# Designing a minibinder against a cytoplasmic protein from an unclassified Fibrobacter

Target sequence: MTILLYMNFDELHKLSFKNRGVLSTATQCGCFYCKRLFAPSEITEWTDDGEETALCPYCSIDSVIPNLDNTLNAELLETMNQKFF

Starting binder sequence: NNEEEEKLLEEYKEMMKSLIRKYRRLENMGIEEAMKGAGESMKELVRELLEEVKSKEKRERFKEMLEEALKENEGIPSLEKVIRELIEIVNQ

The two are predicted to dock like this:
Amino acid sequence: MTILLYMNFDELHKLSFKNRGVLSTATQCGCFYCKRLFAPSEITEWTDDGEETALCPYCSIDSVIPNLDNTLNAELLETMNQKFF
Amino acid sequence: NNEEEEKLLEEYKEMMKSLIRKYRRLENMGIEEAMKGAGESMKELVRELLEEVKSKEKRERFKEMLEEALKENEGIPSLEKVIRELIEIVNQ
């Protein structure tokens, strides 16, 4: 079995931390708490510990991850929600 | 190899700090239904650390980070409890 068959959810979770740079180049993102998909341009609030981590514009939880390589969808957000919440 | 373990240690420390911050945010917002799952994901991260980082010295440094976080979150019982549980797992 290859590691590619089991997407590394810990690496995806890591993208929810200090993600201002990555989100600046993404066209879509999602929150794995409220499971909504949205454009990074909707993000207006960032953590007050350096403003590097996005807060979800809908639920305010710092659980926003970018869409990389068209892998982000509702099913992925649901899986991430179940693993981390 | 020592260099690879050092990189992993730093990654696990940063991920844990992020998880502690999320837990505290859930606590402050009163979102109790998500706190159990968030706490379990923090414990799972420690178990992964123990599988990937074997050095006693590096595990001790991870524990020191948890002890600092415990002091920083003094007065928040739910967070104190979960952080103490994480420390217990590191010590196993």

All structures and effects of mutations were inferred from computational predictions; none was measured.

## Design 1: K22->L

Grafting K22->L onto the starting binder was predicted to loosen its grip on the target severely. In the binder's first helix, K22 had hydrogen bonded to target S16 and the backbone of target D62, while also packing against D62. Leucine has no side-chain donor, which probably explained the loss, although the mutant could not be placed reliably on the target.

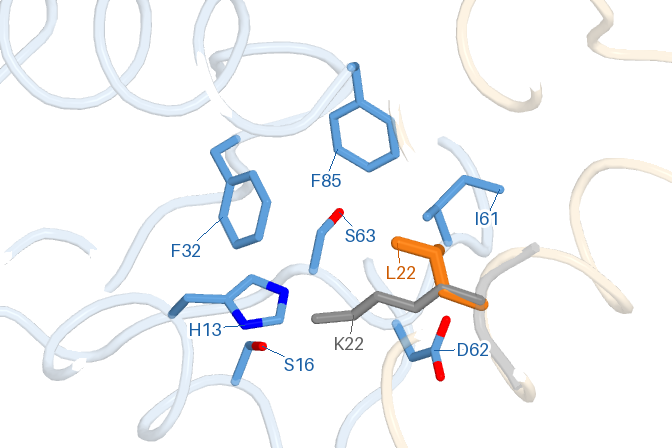
K22->L overlaid on the starting pose near target S16 and D62, with the old side chain in gray, the new one in orange and target residues in blue. Only one of the repeated predictions is pictured each time, with dashes for its possible hydrogen bonds; the text goes by what most predictions agree on, which may be fewer bonds.

## Design 2: K22->P

The K22->P mutation greatly compromised predicted affinity, and again no trustworthy binding mode emerged. Proline, like leucine, could not supply lysine's hydrogen bonds. It also lacks a backbone NH and may have distorted the helix. The binder kept K22.

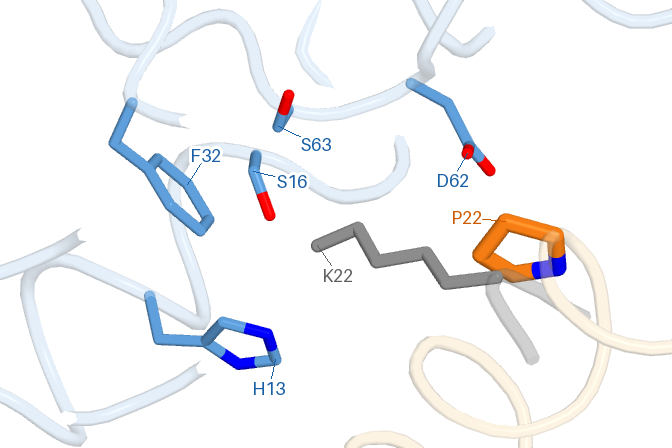
K22->P overlaid on the starting pose near target H13, S16 and D62.

## Design 3: R25->I

Relative to the running best, R25->I was predicted to be highly detrimental to binding. Binder R25, about a helical turn beyond K22, had lain against target L55 and I61 and formed a salt bridge with target D62. The mutant's placement was uncertain, but a short, branched hydrocarbon presumably suited the two nonpolar neighbors better than the acidic one.

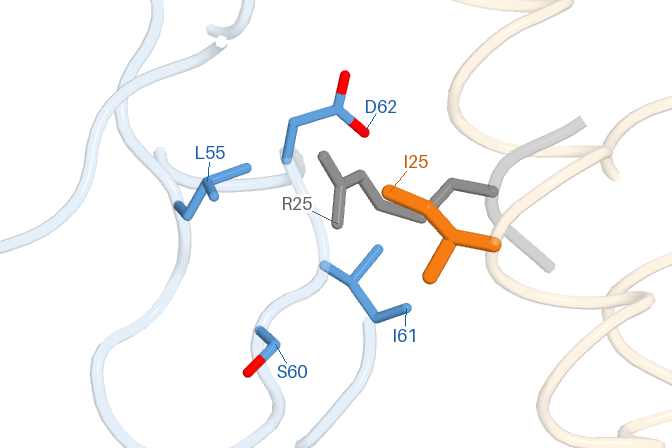
R25->I beside target L55, S60, I61 and D62.

## Design 4: R25->W

Grafting R25->W onto the running best also sharply loosened its modelled grip, leaving no dependable picture of the complex. Tryptophan offered ample surface for packing, but its rigid rings may have been unable to fit where the flexible arginine had lain.

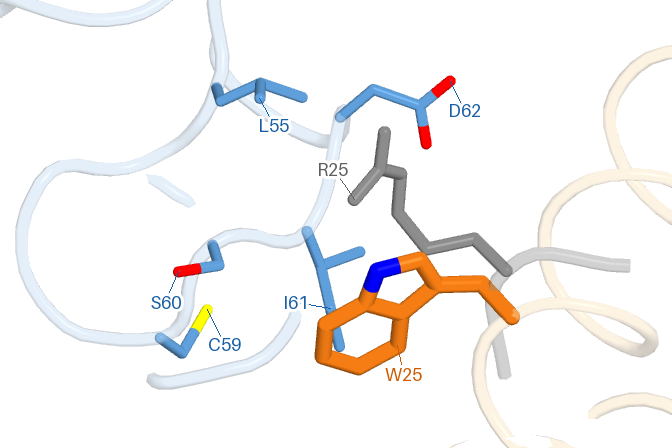
R25->W near target L55, C59, I61 and D62.

## Design 5: R25->N

The R25->N mutation largely spared predicted affinity. Asparagine still packed against target I61, and it hydrogen bonded to D62 and the backbone of S60 on the same loop. Elsewhere, binder M15 gained contact with target D10, while binder A34 lost contact with target F85. Suitably placed hydrogen bonds could apparently stand in for the salt bridge. With no clear gain, the running best retained R25.

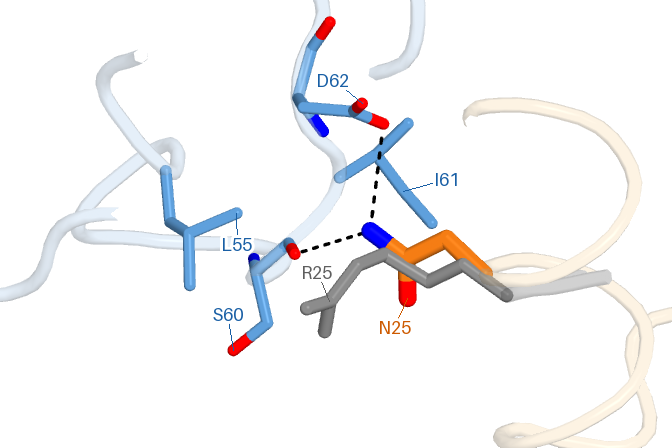
R25->N alongside target S60, I61 and D62.

## Design 6: L19->H

L19->H was predicted to be highly beneficial for binding, relative to the running best. Leucine at this first-helix position had simply packed against target H13. Histidine preserved that contact, added a hydrogen bond to H13 and reached target F84. Its flat, polar ring probably suited a site with both hydrogen-bonding and aromatic character.

Binder M15 and K22 also made further contacts, although R25 lost its salt bridge with target D62. This design became the running best.

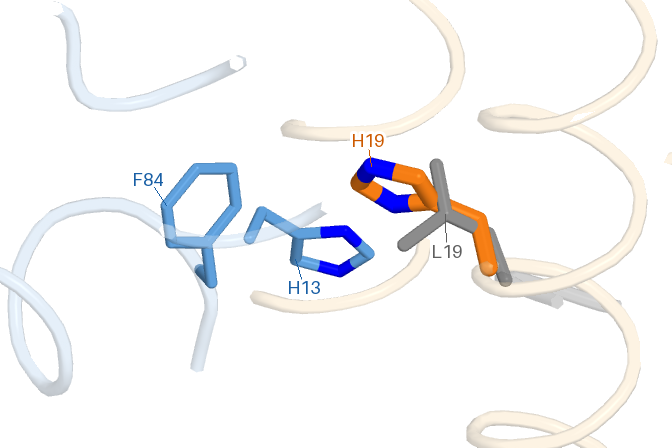
L19->H next to target H13 and F84.

## Design 7: S18->F

Grafting S18->F onto the running best loosened its predicted grip. Binder S18 had rested against target F17, and phenylalanine touched both F17 and K14. However, the neighboring binder H19 lost its hydrogen bond to target H13, and binder R25 moved off target I61. The larger side chain may have gained local contact by displacing its helix.

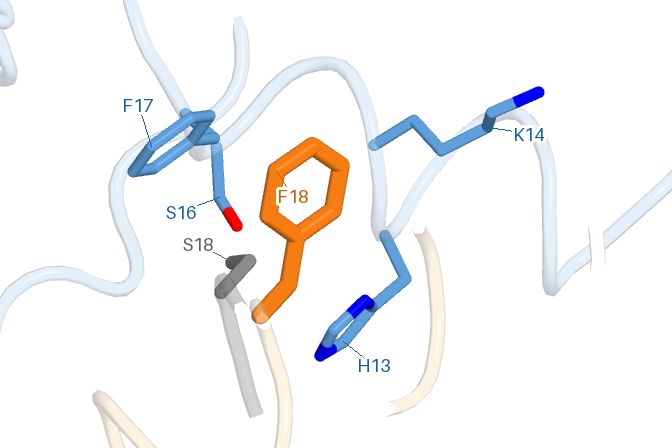
S18->F near target H13, K14 and F17.

## Design 8: S41->T

The S41->T mutation severely compromised computed affinity. In the binder's second helix, S41 had packed against target F84. Threonine did so too and added a hydrogen bond to the backbone of target K83, but the H19 hydrogen bond and the packing of R25 on target I61 both disappeared. Because binder H19 also touched F84, the extra methyl group may have disturbed a closely fitted site.

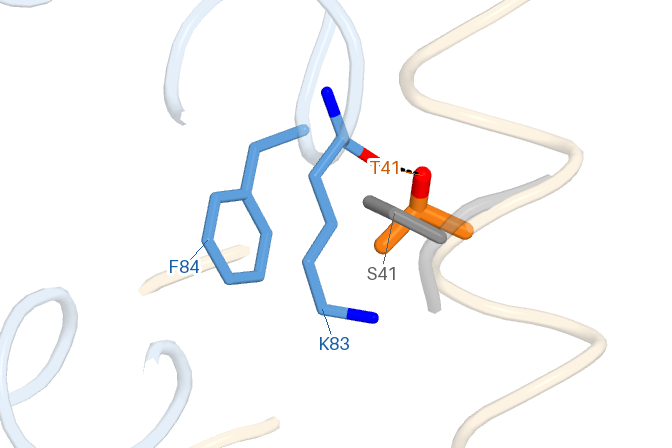
S41->T beside target K83 and F84.

## Design 9: E11->D

Relative to the running best, E11->D was likely beneficial for binding. In the design carrying H19, the binder's E11 had lain close to the target's own E11, bringing two negative charges together. Aspartate, shorter by one methylene group, instead formed a salt bridge with target K14. Farther along the first helix, binder E14 and M15 gained packing on target F17.

Shortening the side chain seemed to have exchanged repulsion for attraction. The new running best carried E11->D/L19->H.

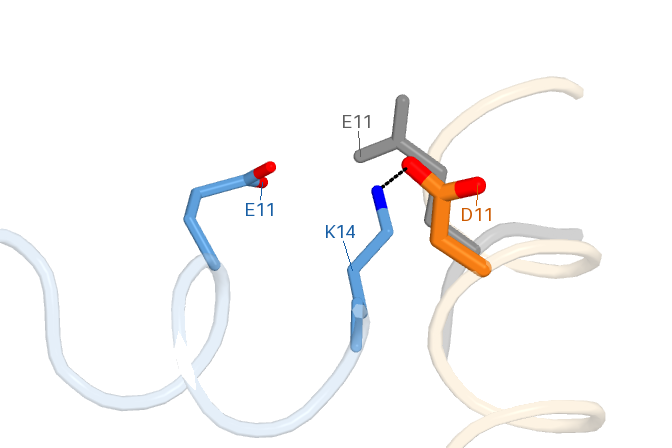
Binder E11->D near target E11 and K14.

## Design 10: A38->E

Grafting A38->E onto the running best was predicted to weaken its grip considerably. Binder A38, in the second helix, had only grazed target F84 and F85, and glutamate made just a marginal contact with F84. Farther away, binder D11 lost its salt bridge and binder E14 left target F17. A carboxylate beside two aromatic rings may have been unfavorable enough to shift the whole binder.

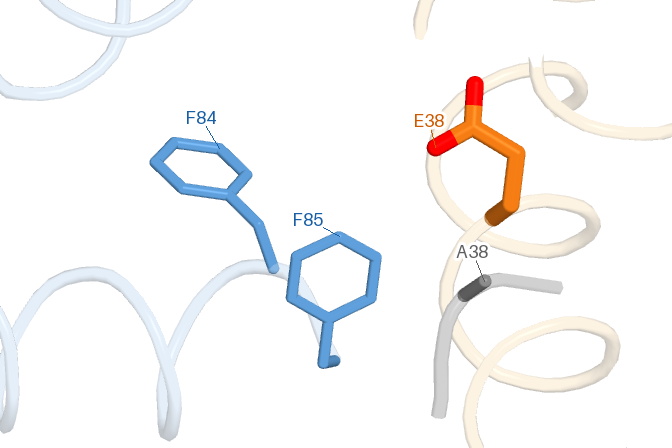
A38->E near target F84 and F85.

## Design 11: R25->K

The R25->K mutation strongly compromised predicted affinity despite conserving the charge. In the running best, binder R25 had packed against target L55 and D62 and hydrogen bonded to the backbone of S60. Lysine kept that bond but packed on S60 and I61 instead. Binder M15 also lost contact with target F17, as did binder M29 with target S60.

Since asparagine had been tolerated in the starting design, polar groups that could engage both the loop and its D62 seemed more useful here than charge alone.

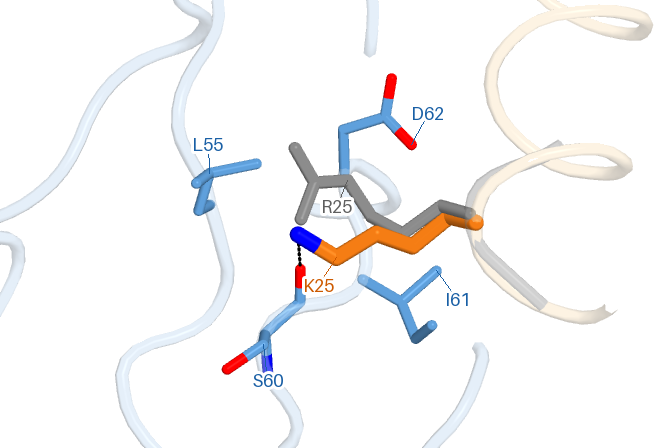
R25->K beside target L55, S60, I61 and D62.

## Design 12: M15->F

M15->F was likely very detrimental to binding, relative to the running best. From the binder's first helix, methionine had spanned target D10, K14 and F17. Phenylalanine retained D10 and K14 but lost F17. Both residues are hydrophobic, so the difference probably lay in shape: a flexible chain could follow a surface that a rigid ring could not.

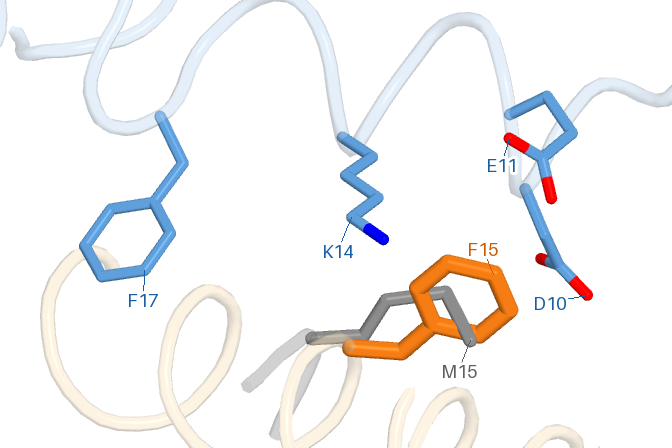
M15->F among target D10, K14 and F17.

## Design 13: E14->M

Grafting E14->M onto the running best loosened its computed grip. Binder E14 had both packed against target F17 and formed a salt bridge with target K18. Methionine preserved only the packing, and the adjacent binder M15 lost its own contact with F17. Glutamate apparently served both neighbors, offering its methylene groups to the ring and its carboxylate to the lysine.

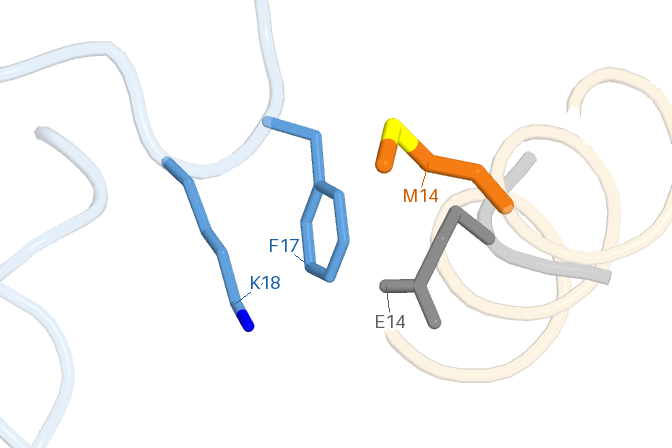
E14->M next to target F17 and K18.

## Design 14: E33->K

The E33->K mutation was predicted to compromise affinity severely. Binder E33, in the second helix, had made only glancing contact with target Y33, and lysine scarcely reached target F85. These local contacts did not explain so large an effect. The charge reversal was accompanied by distant changes, including loss of the binder's E14 salt bridge, its H19 hydrogen bond and its M15 packing on target F17.

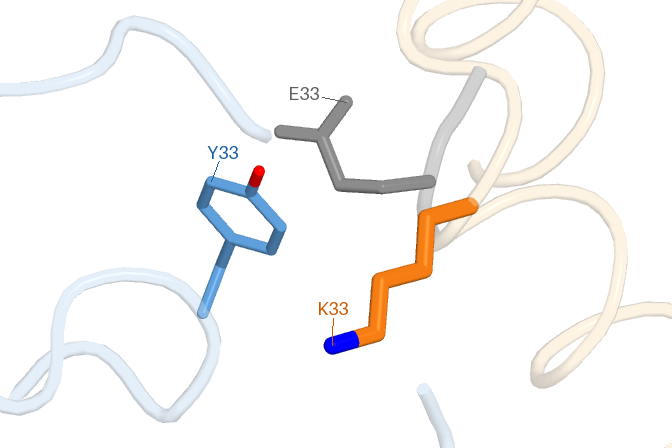
Binder E33->K near target Y33.

## Design 15: D11->N

Relative to the running best, D11->N was likely detrimental to binding. Asparagine, nearly the same size as aspartate but neutral, reduced the salt bridge with target K14 to a hydrogen bond. Binder M15 lost target F17, and binder H19 lost its hydrogen bond to target H13. Together with the glutamate result, this suggested that position 11 benefited from both a short side chain and a negative charge.

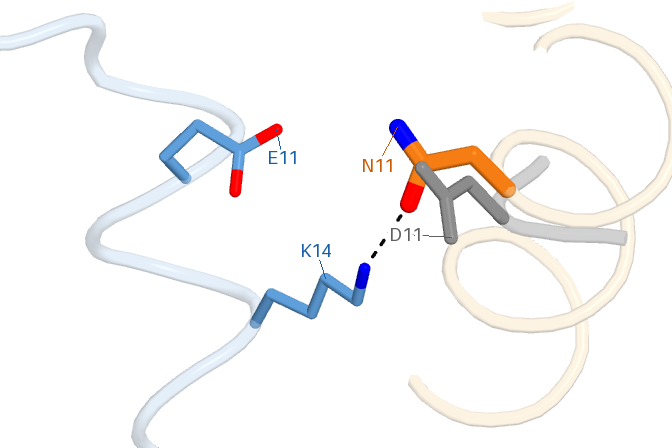
Binder D11->N near target E11 and K14.

## Design 16: E48->R

Grafting E48->R onto the running best left its predicted grip essentially unchanged. Binder E48, in the second helix, had sat near the similarly charged target D10. Arginine replaced that apparent repulsion with a salt bridge, and the other contacts stayed as they were. The pair may have been too exposed to water to contribute much. The mutation was not carried forward.

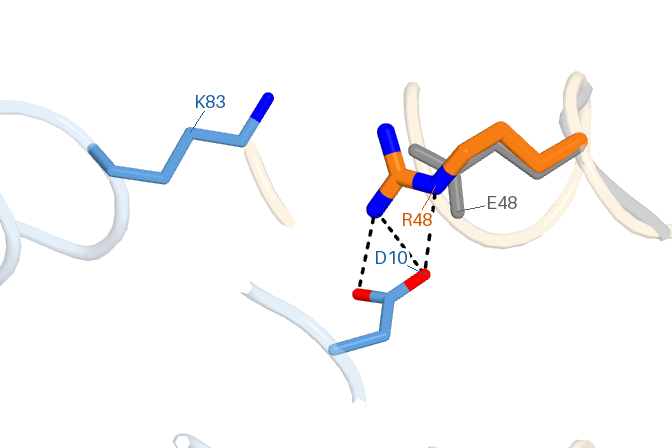
E48->R near target D10 and K83.

## Design 17: G37->R

The G37->R mutation greatly compromised modelled affinity. Binder G37, in the second helix, had lain just within reach of target F84 and F85. Arginine packed against F85 and hydrogen bonded to the backbones of target Q82 and F85. Yet the binder lost packing elsewhere: A34 on target F85, M29 on target S60 and M15 on target F17. Accommodating so large a residue probably pushed the binder out of its earlier fit.

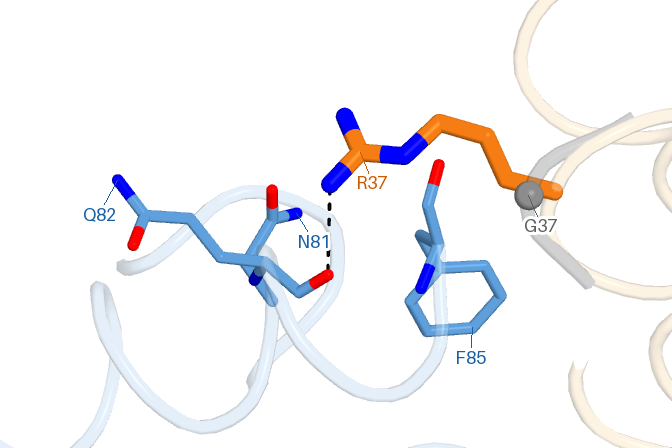
G37->R beside target N81, Q82 and F85.

## The final design

The best design overall was Design 9, carrying E11->D/L19->H. It had a confidently modelled interface and was predicted to bind far better than the starting design.

Final binder sequence: NNEEEEKLLEDYKEMMKSHIRKYRRLENMGIEEAMKGAGESMKELVRELLEEVKSKEKRERFKEMLEEALKENEGIPSLEKVIRELIEIVNQ

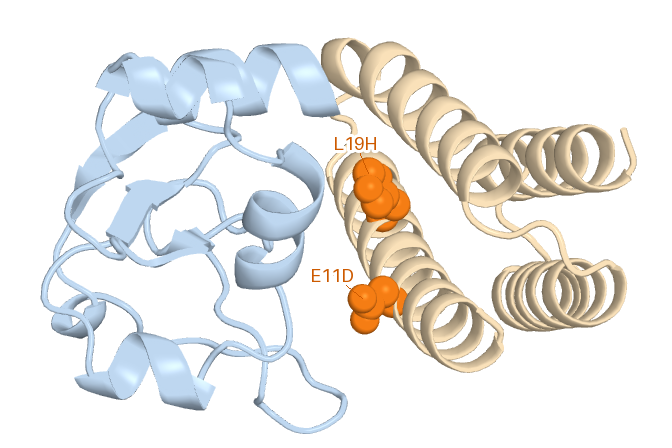
The final complex, with the target in pale blue, the binder in pale orange and the side chains of E11->D/L19->H as orange spheres.

## What this target wants from a binder

The predictions favored a first helix that matched polar groups while packing closely. Histidine at binder position 19 engaged target H13 and F84, and a short acid at position 11 paired with target K14. Target F17 was best served by glutamate at 14, which also reached target K18, flexible methionine at 15 and small serine at 18.

At the target loop containing S60 and D62, the predictions favored hydrogen-bond donors: lysine at binder position 22 and arginine at 25, where asparagine was comparable in the starting design. Binder L26, M29, I31 and A34 supplied nonpolar packing around target Y33, I61 and F85, although these positions were never varied. Near target F84 and F85, the small binder residues G37, A38 and S41 were each preferred to the larger one tried.

The changes to avoid, by these predictions, were hydrophobic replacements at 14, 22 and 25, lysine at 25 or 33, phenylalanine at 15 or 18, and added bulk facing the target's C terminus. New contacts alone were a poor guide: the salt bridge at 48 brought no clear gain, and added hydrogen bonds at 37 and 41 accompanied large predicted losses. The favored mutations improved the local chemistry while preserving most of the surrounding fit.